Interviewer: The target is an IS200/IS605 family transposase from Flammeovirga, and the sequence shown may be only one domain of it. The starting design is a nanobody of 113 residues.
Target sequence: MSHSNNNLWIHLVWSTKEKCPFFTKDILDNKVLPLIKEIAIKEGYQIDAINGYKDHIHCLLLLPNSVSLSTLVKKLKGKSSFLINENEFFKNKFQWGIGYFAVSVSPRFINSTRSYISAQWEKHEKLSLDAELDYFESLTVIT
Starting design: DVQLQASGGGSVQAGGSLRLSCVASQNIEDFDILGWYRQVPGSQRERVALIDDDDTTYAGSVEGRFTISRDNAKNSIYLQMNNLKPEDSAVYYCRAGDEDSYWGQGTQVTVSS

Predicted starting complex, target first:
Amino acid sequence: MSHSNNNLWIHLVWSTKEKCPFFTKDILDNKVLPLIKEIAIKEGYQIDAINGYKDHIHCLLLLPNSVSLSTLVKKLKGKSSFLINENEFFKNKFQWGIGYFAVSVSPRFINSTRSYISAQWEKHEKLSLDAELDYFESLTVIT
Amino acid sequence: DVQLQASGGGSVQAGGSLRLSCVASQNIEDFDILGWYRQVPGSQRERVALIDDDDTTYAGSVEGRFTISRDNAKNSIYLQMNNLKPEDSAVYYCRAGDEDSYWGQGTQVTVSS
């Protein structure tokens, strides 16, 4: 057995600067998400599911053995914000917020995570990003 | 703090060539995105050429005539401009961009007919 095989699934979330609601569903689905997917393909990152809401992105990905999560996130955010502005997706200058949220995903929960990500517009009609992140943090507390 | 120093501008006749240089105060390998832009007085700054990792893209008006390159050992970005036209006259600015963008001070290119 001379080869390693990692299966490190990450549920990644990041927001627009100050949670500004830049995205309509149309712009997100037809411009922003395709752009992020194209960047990932070029970099060799395997995105399994991606969606978002007015002010944030959810991404399920398989972390490559050769790159740190912080490097991966910096590349996705940095290149996408640059190209969003260069291609004038929005009237005002676009910026991502500082930082990101990430948790590992057990293989047996991959399908439920896919479903959660696909339902972002329905979920966030009633739930803020801050409340969502508080809920995720409550699930990781060990007592 | 990143400092970019642009040079190599000047006056040339139409059909001539110039090579612009931009030297960075920090390692340009730290930036995924490097570029050259130009501005005519009274207009917005426009993209001329971009390096995104190993990929290059060009404005349609300069494609086939201009070549962007970098030399990581010299911490430098270059723009080779061939077959220059009067409409290429502008101040040229180099850019190093990640989430924050840094700009050179500009170098004037003047192409006479």
């Amino acid at each position: 057995m001379s080869h390693s095989n990692n299966n490190l699934w990450i549920h990644l979330v990041w927001s627009t600067k100050e949670k500004c609601p830049f995205f309509t569903k149309d712009i997100l689905d037809n411009k922003v998400l395709p752009l992020i997917k194209e960047i990932a393909i070029k970099e060799g990152y395997q995105i399994d599911a991606i969606n978002g809401y007015k002010d944030h992105i959810h991404c399920l990905l398989l972390l490559p053995n050769s790159v740190s999560l912080s490097t991966l996130v910096k590349k996705l955010k940095g290149k996408s914000s640059f190209l969003i502005n260069e291609n004038e997706f929005f009237k005002n200058k676009f910026q991502w917020g500082i930082g990101y949220f990430a948790v590992s995903v057990s293989p047996r929960f991959i399908n439920s995570t896919r479903s959660y990500i696909s339902a972002q517009w329905e979920k966030h009609e009633k739930l803020s990003l801050d409340a969502e992140l508080d809920y995720f943090e409550s699930l990781t507390v060990i007592t | 703090d990143v400092q970019l120093q642009a040079s190599g501008g000047g006056s040339v006749q139409a059909g001539g060539s110039l090579r612009l240089s931009c030297v960075a105060s920090q390692n340009i390998e730290d930036f995924d995105i490097l570029g050259w832009y130009r501005q005519v007085p009274g207009s917005q700054r426009e993209r001329v050429a971009l390096i995104d990792d190993d990929d290059t893209t060009y404005a349609g008006s300069v494609e086939g005539r201009f070549t962007i390159s970098r030399d990581n050992a010299k911490n430098s970005i270059y723009l080779q401009m061939n077959n220059l036209k009067p409409e290429d006259s502008a101040v040229y600015y180099c850019r190093a961009g990640d989430e924050d963008s840094y700009w050179g001070q500009g170098t004037q290119v003047t192409v006479s007919s």
What kind of protein is this, and where does the nanobody sit?

Designer: Transposases of this family move short DNA elements by cutting and rejoining single-stranded DNA. The site is mostly helical and rich in lysine: Lys42, Lys74, Lys75, Lys77 and Lys79. Among these positive charges lie two acids, Glu43 and Glu86, and a greasy patch, Phe82 and Leu83. Trp96 sits on a nearby loop. Everything said here about binding comes from computed predictions; none of it has been measured in a laboratory.

Interviewer: How does the starting nanobody meet that surface?

Designer: Residues are numbered straight along each chain. In CDR1, the binder's Asp32 pairs with the target's Lys75, while its Ile33 lies against Lys79 and Phe82. In CDR2, Leu50 covers Phe82, Asp52 and Asp53 form salt bridges with Lys79, and Asp55 does so with Lys42. Asp53 also sits close to Glu43, a like charge. Arg95 in CDR3 and the framework residues Tyr37 and Arg47 all reach Glu86.

Interviewer: The first mutant pairs T57E in CDR2 with E99D in CDR3. What do the old residues do?

Designer: Thr57 has no steady contact with the target, and Glu99 only grazes Lys77 and Gly78. The double mutant is expected to be a weaker binder, so the starting design stays the best design so far. Neither new side chain settles into a clear position in the model. The contacts don't explain the loss, and the two mutations can't be separated here.

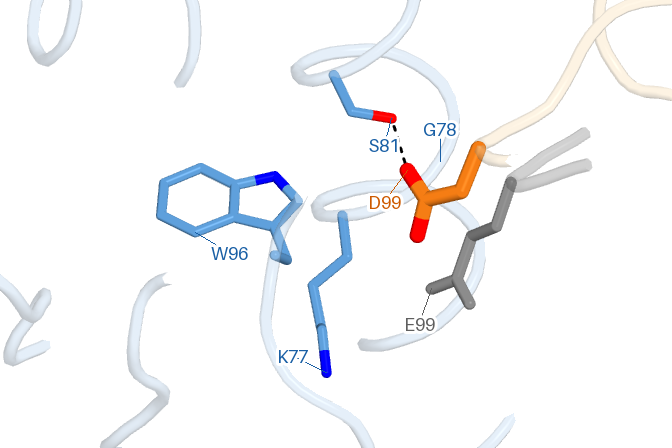
Close-up of E99D beside the target's Lys77, Gly78, Ser81 and Trp96, with the old side chain in gray, the new one in orange and the target's residues in blue. Here and below, any dashes link polar atoms that lie close in one sampled model; the text counts only contacts that most of the models share.

Interviewer: Next is L50K in CDR2, a greasy residue exchanged for a charged one. What is at stake?

Designer: Leu50 rests on the target's Phe82. With lysine there, predicted binding is reduced, and the mutation is dropped. The model gives Lys50 no reliable placement. A likely reason is polarity: a charged side chain is a poor substitute for a greasy one against an aromatic ring.

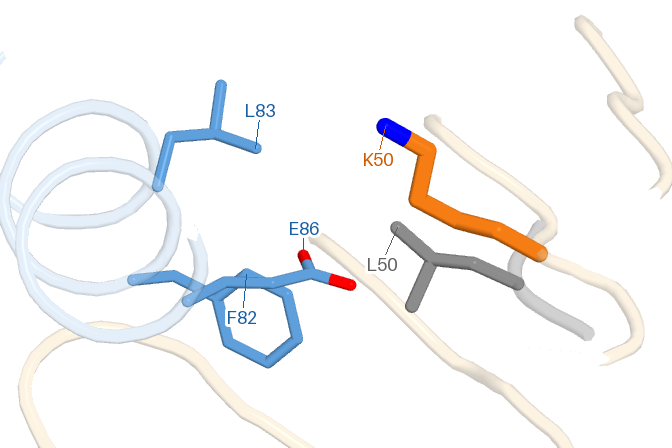
Close-up of L50K with the target's Phe82, Leu83 and Glu86.

Interviewer: I33V is a much gentler mutation in CDR1. Does the binder notice the loss of one carbon?

Designer: Ile33 packs against Lys79 and Phe82 of the target. Valine has the same greasy character but is slightly smaller. By the model, the mutant is less likely to bind, so isoleucine stays. Val33's position is uncertain, but the smaller side chain probably fills the space beside Phe82 less well.

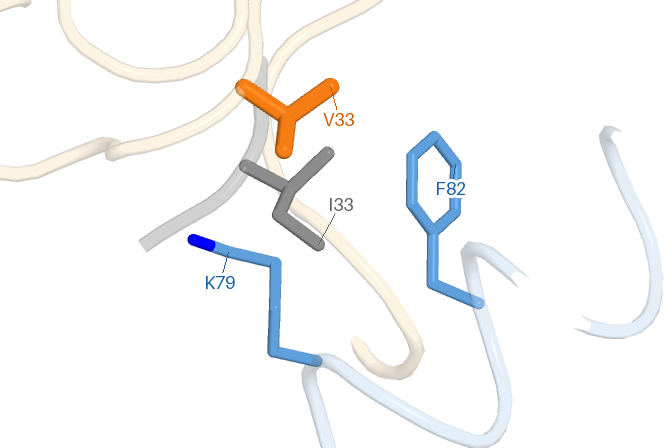
Close-up of I33V with the target's Lys79 and Phe82.

Interviewer: Back to CDR3 for E99Q, which keeps the size and removes the charge. What changes?

Designer: Glu99 merely brushes Lys77 and Gly78. The glutamine mutant is expected to be a stronger binder and becomes the best design so far. Gln99 hydrogen-bonds to Ser81 and to the backbone of Trp96, and it packs against Ser81, Gln95 and Trp96. Elsewhere, the binder's Asp53 gains a salt bridge with Lys75. The neutral amide seems to suit this polar corner better than a full negative charge.

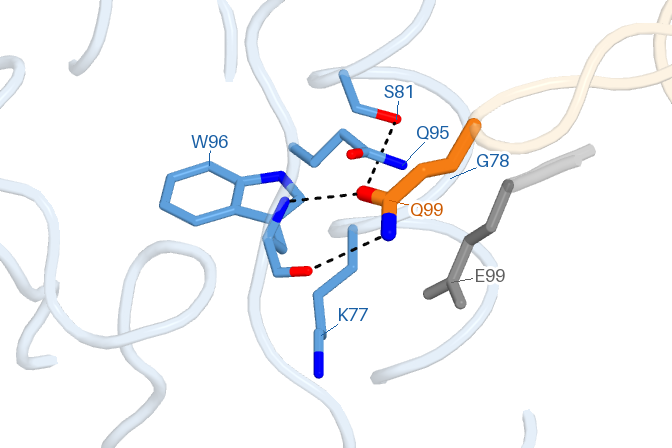
Close-up of E99Q with the target's Lys77, Gly78, Ser81, Gln95 and Trp96.

Interviewer: On that new background comes a double mutant, D52T in CDR2 with D98S in CDR3. What do the two aspartates contribute?

Designer: Asp52 now forms salt bridges with both Lys42 and Lys79, and Asp98 packs against Gly78. The pair is predicted to be strongly deleterious and isn't kept. Neither Thr52 nor Ser98 has a dependable position. Threonine can't replace the negative charge facing two lysines, which may matter, but this mutant alone can't divide the blame.

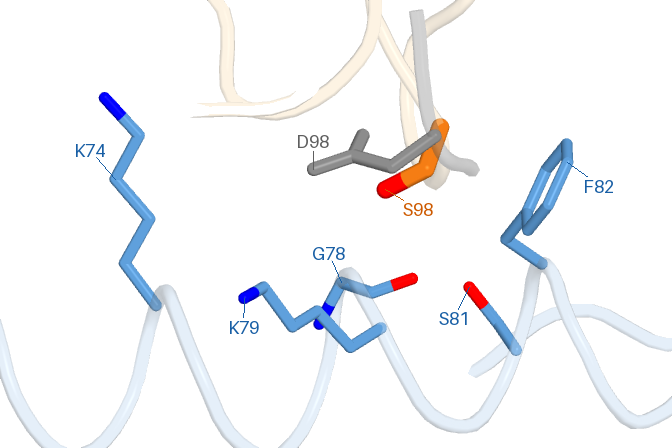
Close-up of D98S with the target's Lys74, Gly78, Lys79, Ser81 and Phe82.

Interviewer: Then D52E tests the same CDR2 position with the charge retained. Is a negative charge enough?

Designer: Asp52 still has its salt bridges to Lys42 and Lys79 at the outset, and glutamate is just one carbon longer. Even so, the mutant is expected to be a much weaker binder, and Asp52 remains. No trustworthy placement emerges for Glu52. Since the charge is the same, the extra length is the likely problem.

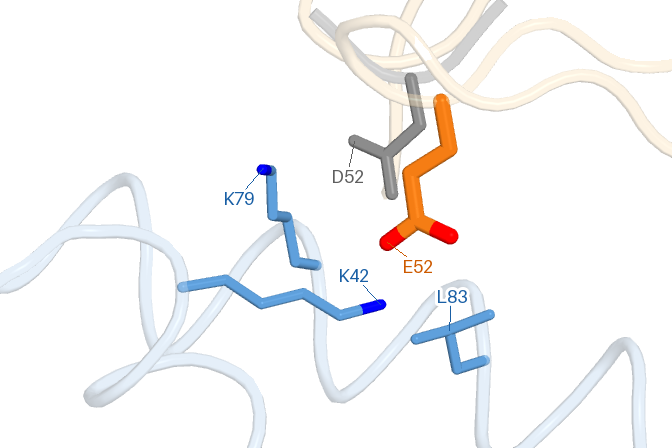
Close-up of D52E with the target's Lys42, Lys79 and Leu83.

Interviewer: Now D52E returns alongside I33L in CDR1. Can a reshaped greasy contact make up for it?

Designer: Ile33 sits on Lys79 and Phe82, and Asp52 bridges to Lys42 and Lys79. Predicted binding is greatly reduced, so neither mutation is carried forward. Both new side chains are poorly defined in the model. D52E is already harmful by itself in the predictions, so this pair says little about I33L.

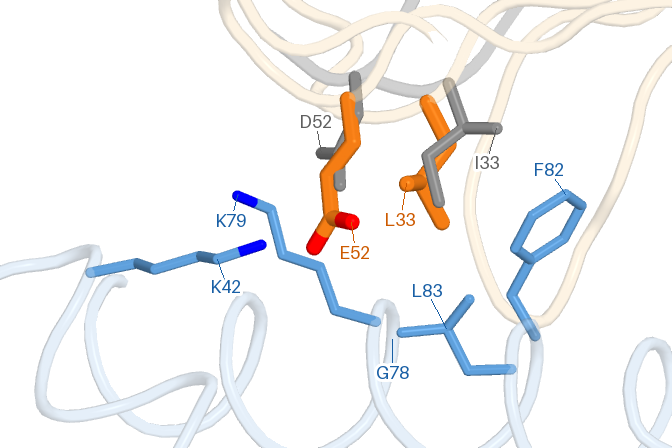
Close-up of I33L and D52E with the target's Lys42, Gly78, Lys79, Phe82 and Leu83.

Interviewer: What about D32Y, which puts a large aromatic ring in CDR1?

Designer: Asp32 forms a salt bridge with Lys75 and packs against Lys75 and Lys79. By the model, the tyrosine mutant is far less likely to bind, and it is set aside. Tyr32 has no clear resting place. The mutation removes a charge and adds bulk at the same time, so the cause stays open.

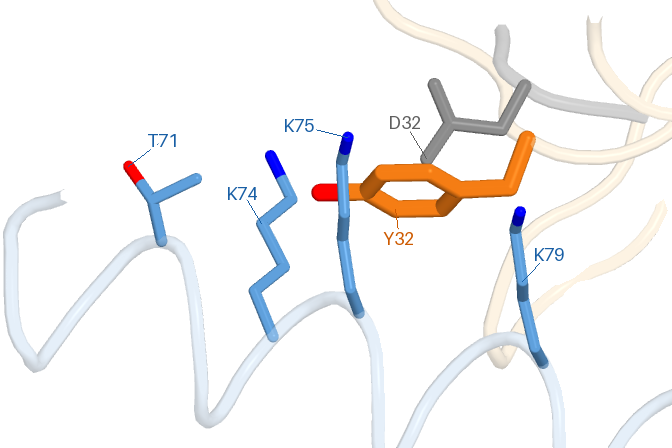
Close-up of D32Y with the target's Thr71, Lys74, Lys75 and Lys79.

Interviewer: D32N separates those two effects, removing the charge at almost constant size. How does it fare?

Designer: The aspartate's contacts are the same as before: the salt bridge to Lys75, plus packing on Lys75 and Lys79. Here the mutation is predicted to be beneficial, and Asn32 joins the best design so far. The new residue packs only on Lys79. Contacts are lost, so they don't account for the gain, but the salt bridge to Lys75 appears dispensable.

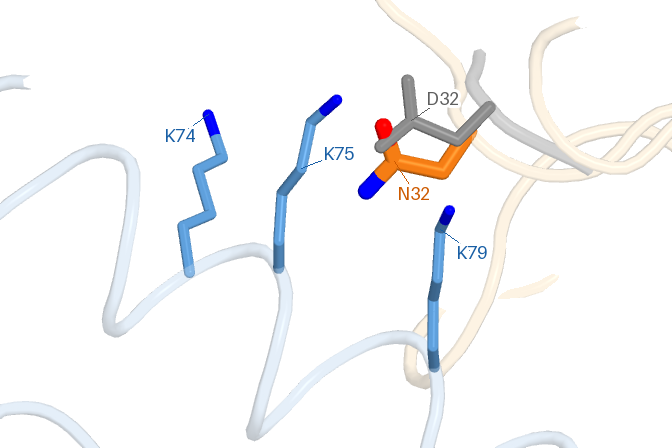
Close-up of D32N with the target's Lys74, Lys75 and Lys79.

Interviewer: Q99M revisits CDR3 with a greasy side chain of similar length. What would it give up?

Designer: Gln99 holds hydrogen bonds to Ser81 and to the backbone of Trp96, and packs on Ser81, Gln95 and Trp96. The methionine mutant is expected to be a much weaker binder, so Gln99 stays. Met99 packs on Lys77 and Trp96. Asp30 gains a backbone hydrogen bond to Lys74, and Arg95 a salt bridge with Glu86, yet neither rescues the prediction. Methionine's side chain can't replace the lost hydrogen bonds, which is the likely reason.

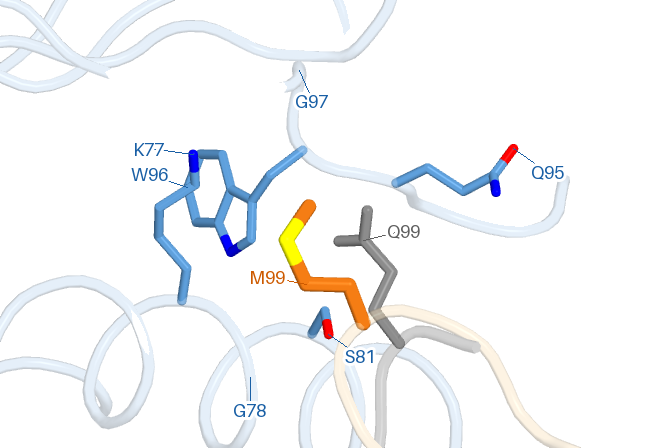
Close-up of Q99M with the target's Lys77, Gly78, Ser81, Gln95, Trp96 and Gly97.

Interviewer: D98G, also in CDR3, takes a side chain away entirely. Is Asp98 doing useful work?

Designer: It packs on Gly78. Without it, predicted binding is improved, and Gly98 is carried forward. The glycine makes only slight contact with Gly78, Ser81 and Phe82. Around it, the backbone of Asp30 hydrogen-bonds to Lys74, Asn32 packs on Gly78, and Ile33 reaches Leu83. In exchange, Asp53 loses its salt bridge with Lys75, and Gln99 its hydrogen bond to Ser81. Removing the side chain may simply give its neighbors more room.

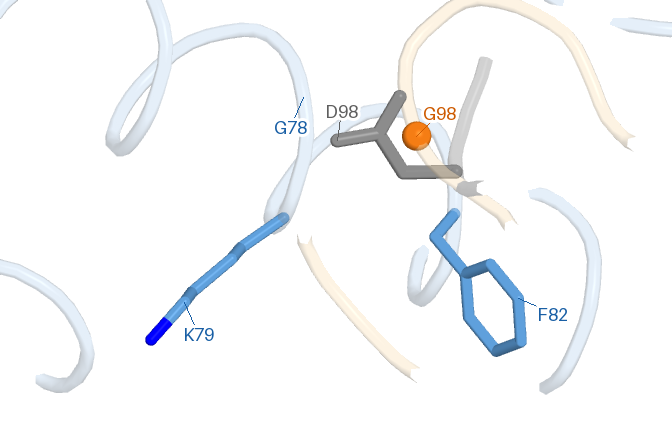
Close-up of D98G with the target's Gly78, Lys79 and Phe82.

Interviewer: I33L now appears by itself. Same size, same greasiness, different branching: does that matter?

Designer: Ile33 packs on Phe82 and Leu83 at this stage. The leucine mutation is predicted to be highly deleterious, and isoleucine is retained. Leu33 still touches Phe82 but not Leu83. Arg47 also loses its packing on Glu86, and Asp52 its packing on Lys79. Shape, rather than greasiness, seems to be what counts.

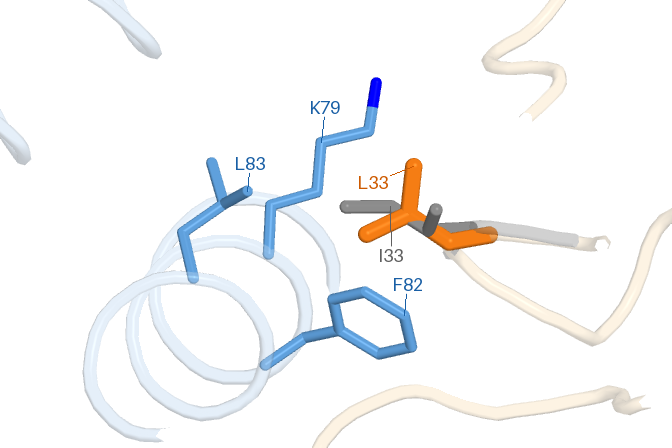
Close-up of I33L with the target's Lys79, Phe82 and Leu83.

Interviewer: L50I is the reverse swap, in CDR2. Is that position equally particular?

Designer: Leu50 packs on Phe82, and so does Ile50. Nevertheless, the mutant is far less likely to bind, by the model, so Leu50 remains. The visible loss is nearby, where Arg47 no longer packs on Glu86. As the two side chains are equal in size and greasiness, the different branching is the likely culprit.

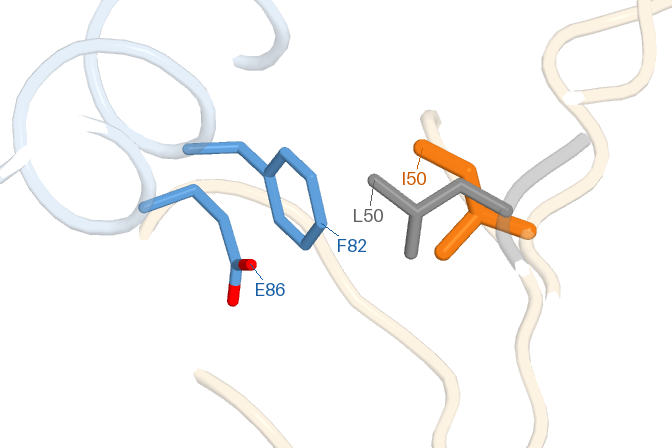
Close-up of L50I with the target's Phe82 and Glu86.

Interviewer: The next mutant combines N32F in CDR1 with D53N in CDR2. What do those residues touch beforehand?

Designer: Asn32 hydrogen-bonds to the backbone of Lys74 and packs on Gly78 and Lys79. Asp53 has a salt bridge with Lys79 but lies near the like-charged Glu43. Together, the mutations give an expected stronger binder, which becomes the best design so far. Phe32 only skims Lys79, while the unchanged Phe31 now packs on Thr71, Lys74 and Lys75. Asn53 hydrogen-bonds to Glu43, and Asp30 loses its backbone hydrogen bond to Lys74. Easing the repulsion at Glu43 may help, but credit can't be split between the two mutations.

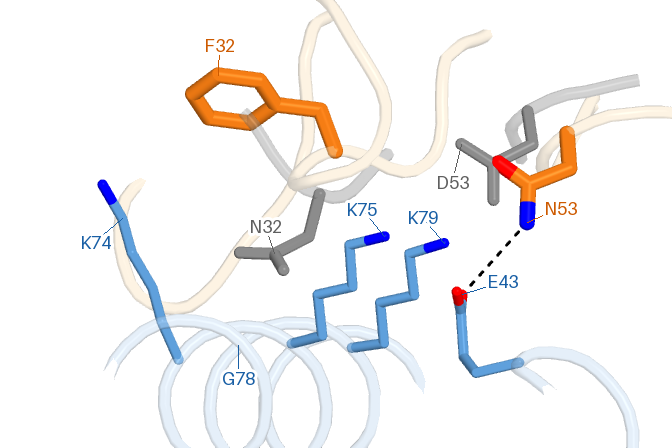
Close-up of D53N and N32F with the target's Glu43, Lys74, Lys75, Gly78 and Lys79.

Interviewer: And F32L, which trades that new ring for a smaller greasy side chain?

Designer: Phe32 has only its light touch on Lys79 to lose. Predicted binding is essentially unchanged, so the best design so far keeps Phe32. Leu32 packs on Lys74, Lys75, Gly78 and Lys79, and Gln99 regains its contacts with Ser81 and Gln95. Phe31, however, loses its packing on Thr71, Lys74 and Lys75. The gains and losses may roughly cancel.

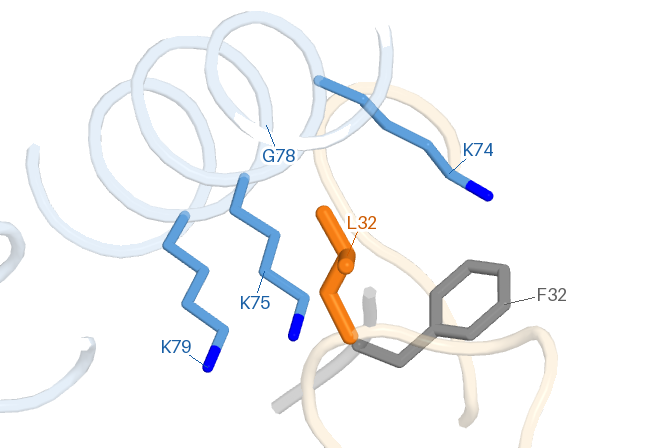
Close-up of F32L with the target's Lys74, Lys75, Gly78 and Lys79.

Interviewer: Which design is the overall best, then?

Designer: The one carrying D32F, D53N, D98G and E99Q relative to the start. It is expected to be a far stronger binder than the starting design.
Final design: DVQLQASGGGSVQAGGSLRLSCVASQNIEDFFILGWYRQVPGSQRERVALIDNDDTTYAGSVEGRFTISRDNAKNSIYLQMNNLKPEDSAVYYCRAGGQDSYWGQGTQVTVSS

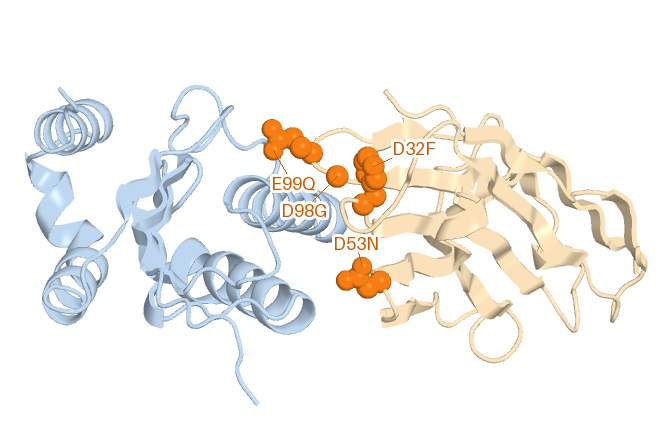
The whole final complex, with the target in pale blue, the binder in pale orange, and the side chains that differ from the start as orange spheres.

Interviewer: What does this target want from a binder?

Designer: The predictions favor a precise greasy contact at Phe82, made by Ile33 and Leu50. Even close relatives do worse at both positions, so avoid changing their size, branching or polarity. Position 52 calls for a short negative side chain facing Lys79; glutamate is too long a substitute. Position 99 favors a neutral side chain that can hydrogen-bond near Trp96, rather than glutamate or methionine.

At position 98, glycine is favored over aspartate; serine was only modelled together with D52T, so it remains unresolved. Position 32 is more forgiving: asparagine improves on aspartate, and phenylalanine and leucine come out level, though tyrosine does badly in an earlier background. Asparagine at 53 looks suited to Glu43, but its benefit is only seen alongside N32F.

Asp55 with Lys42, and Tyr37, Arg47 and Arg95 with Glu86, appear to anchor the rest. None of them is mutated here, so their importance is inferred from contacts alone. The broader lesson is that a lysine-rich surface doesn't reward every negative charge: the predictions favor keeping the well-placed ones and replacing some of the others.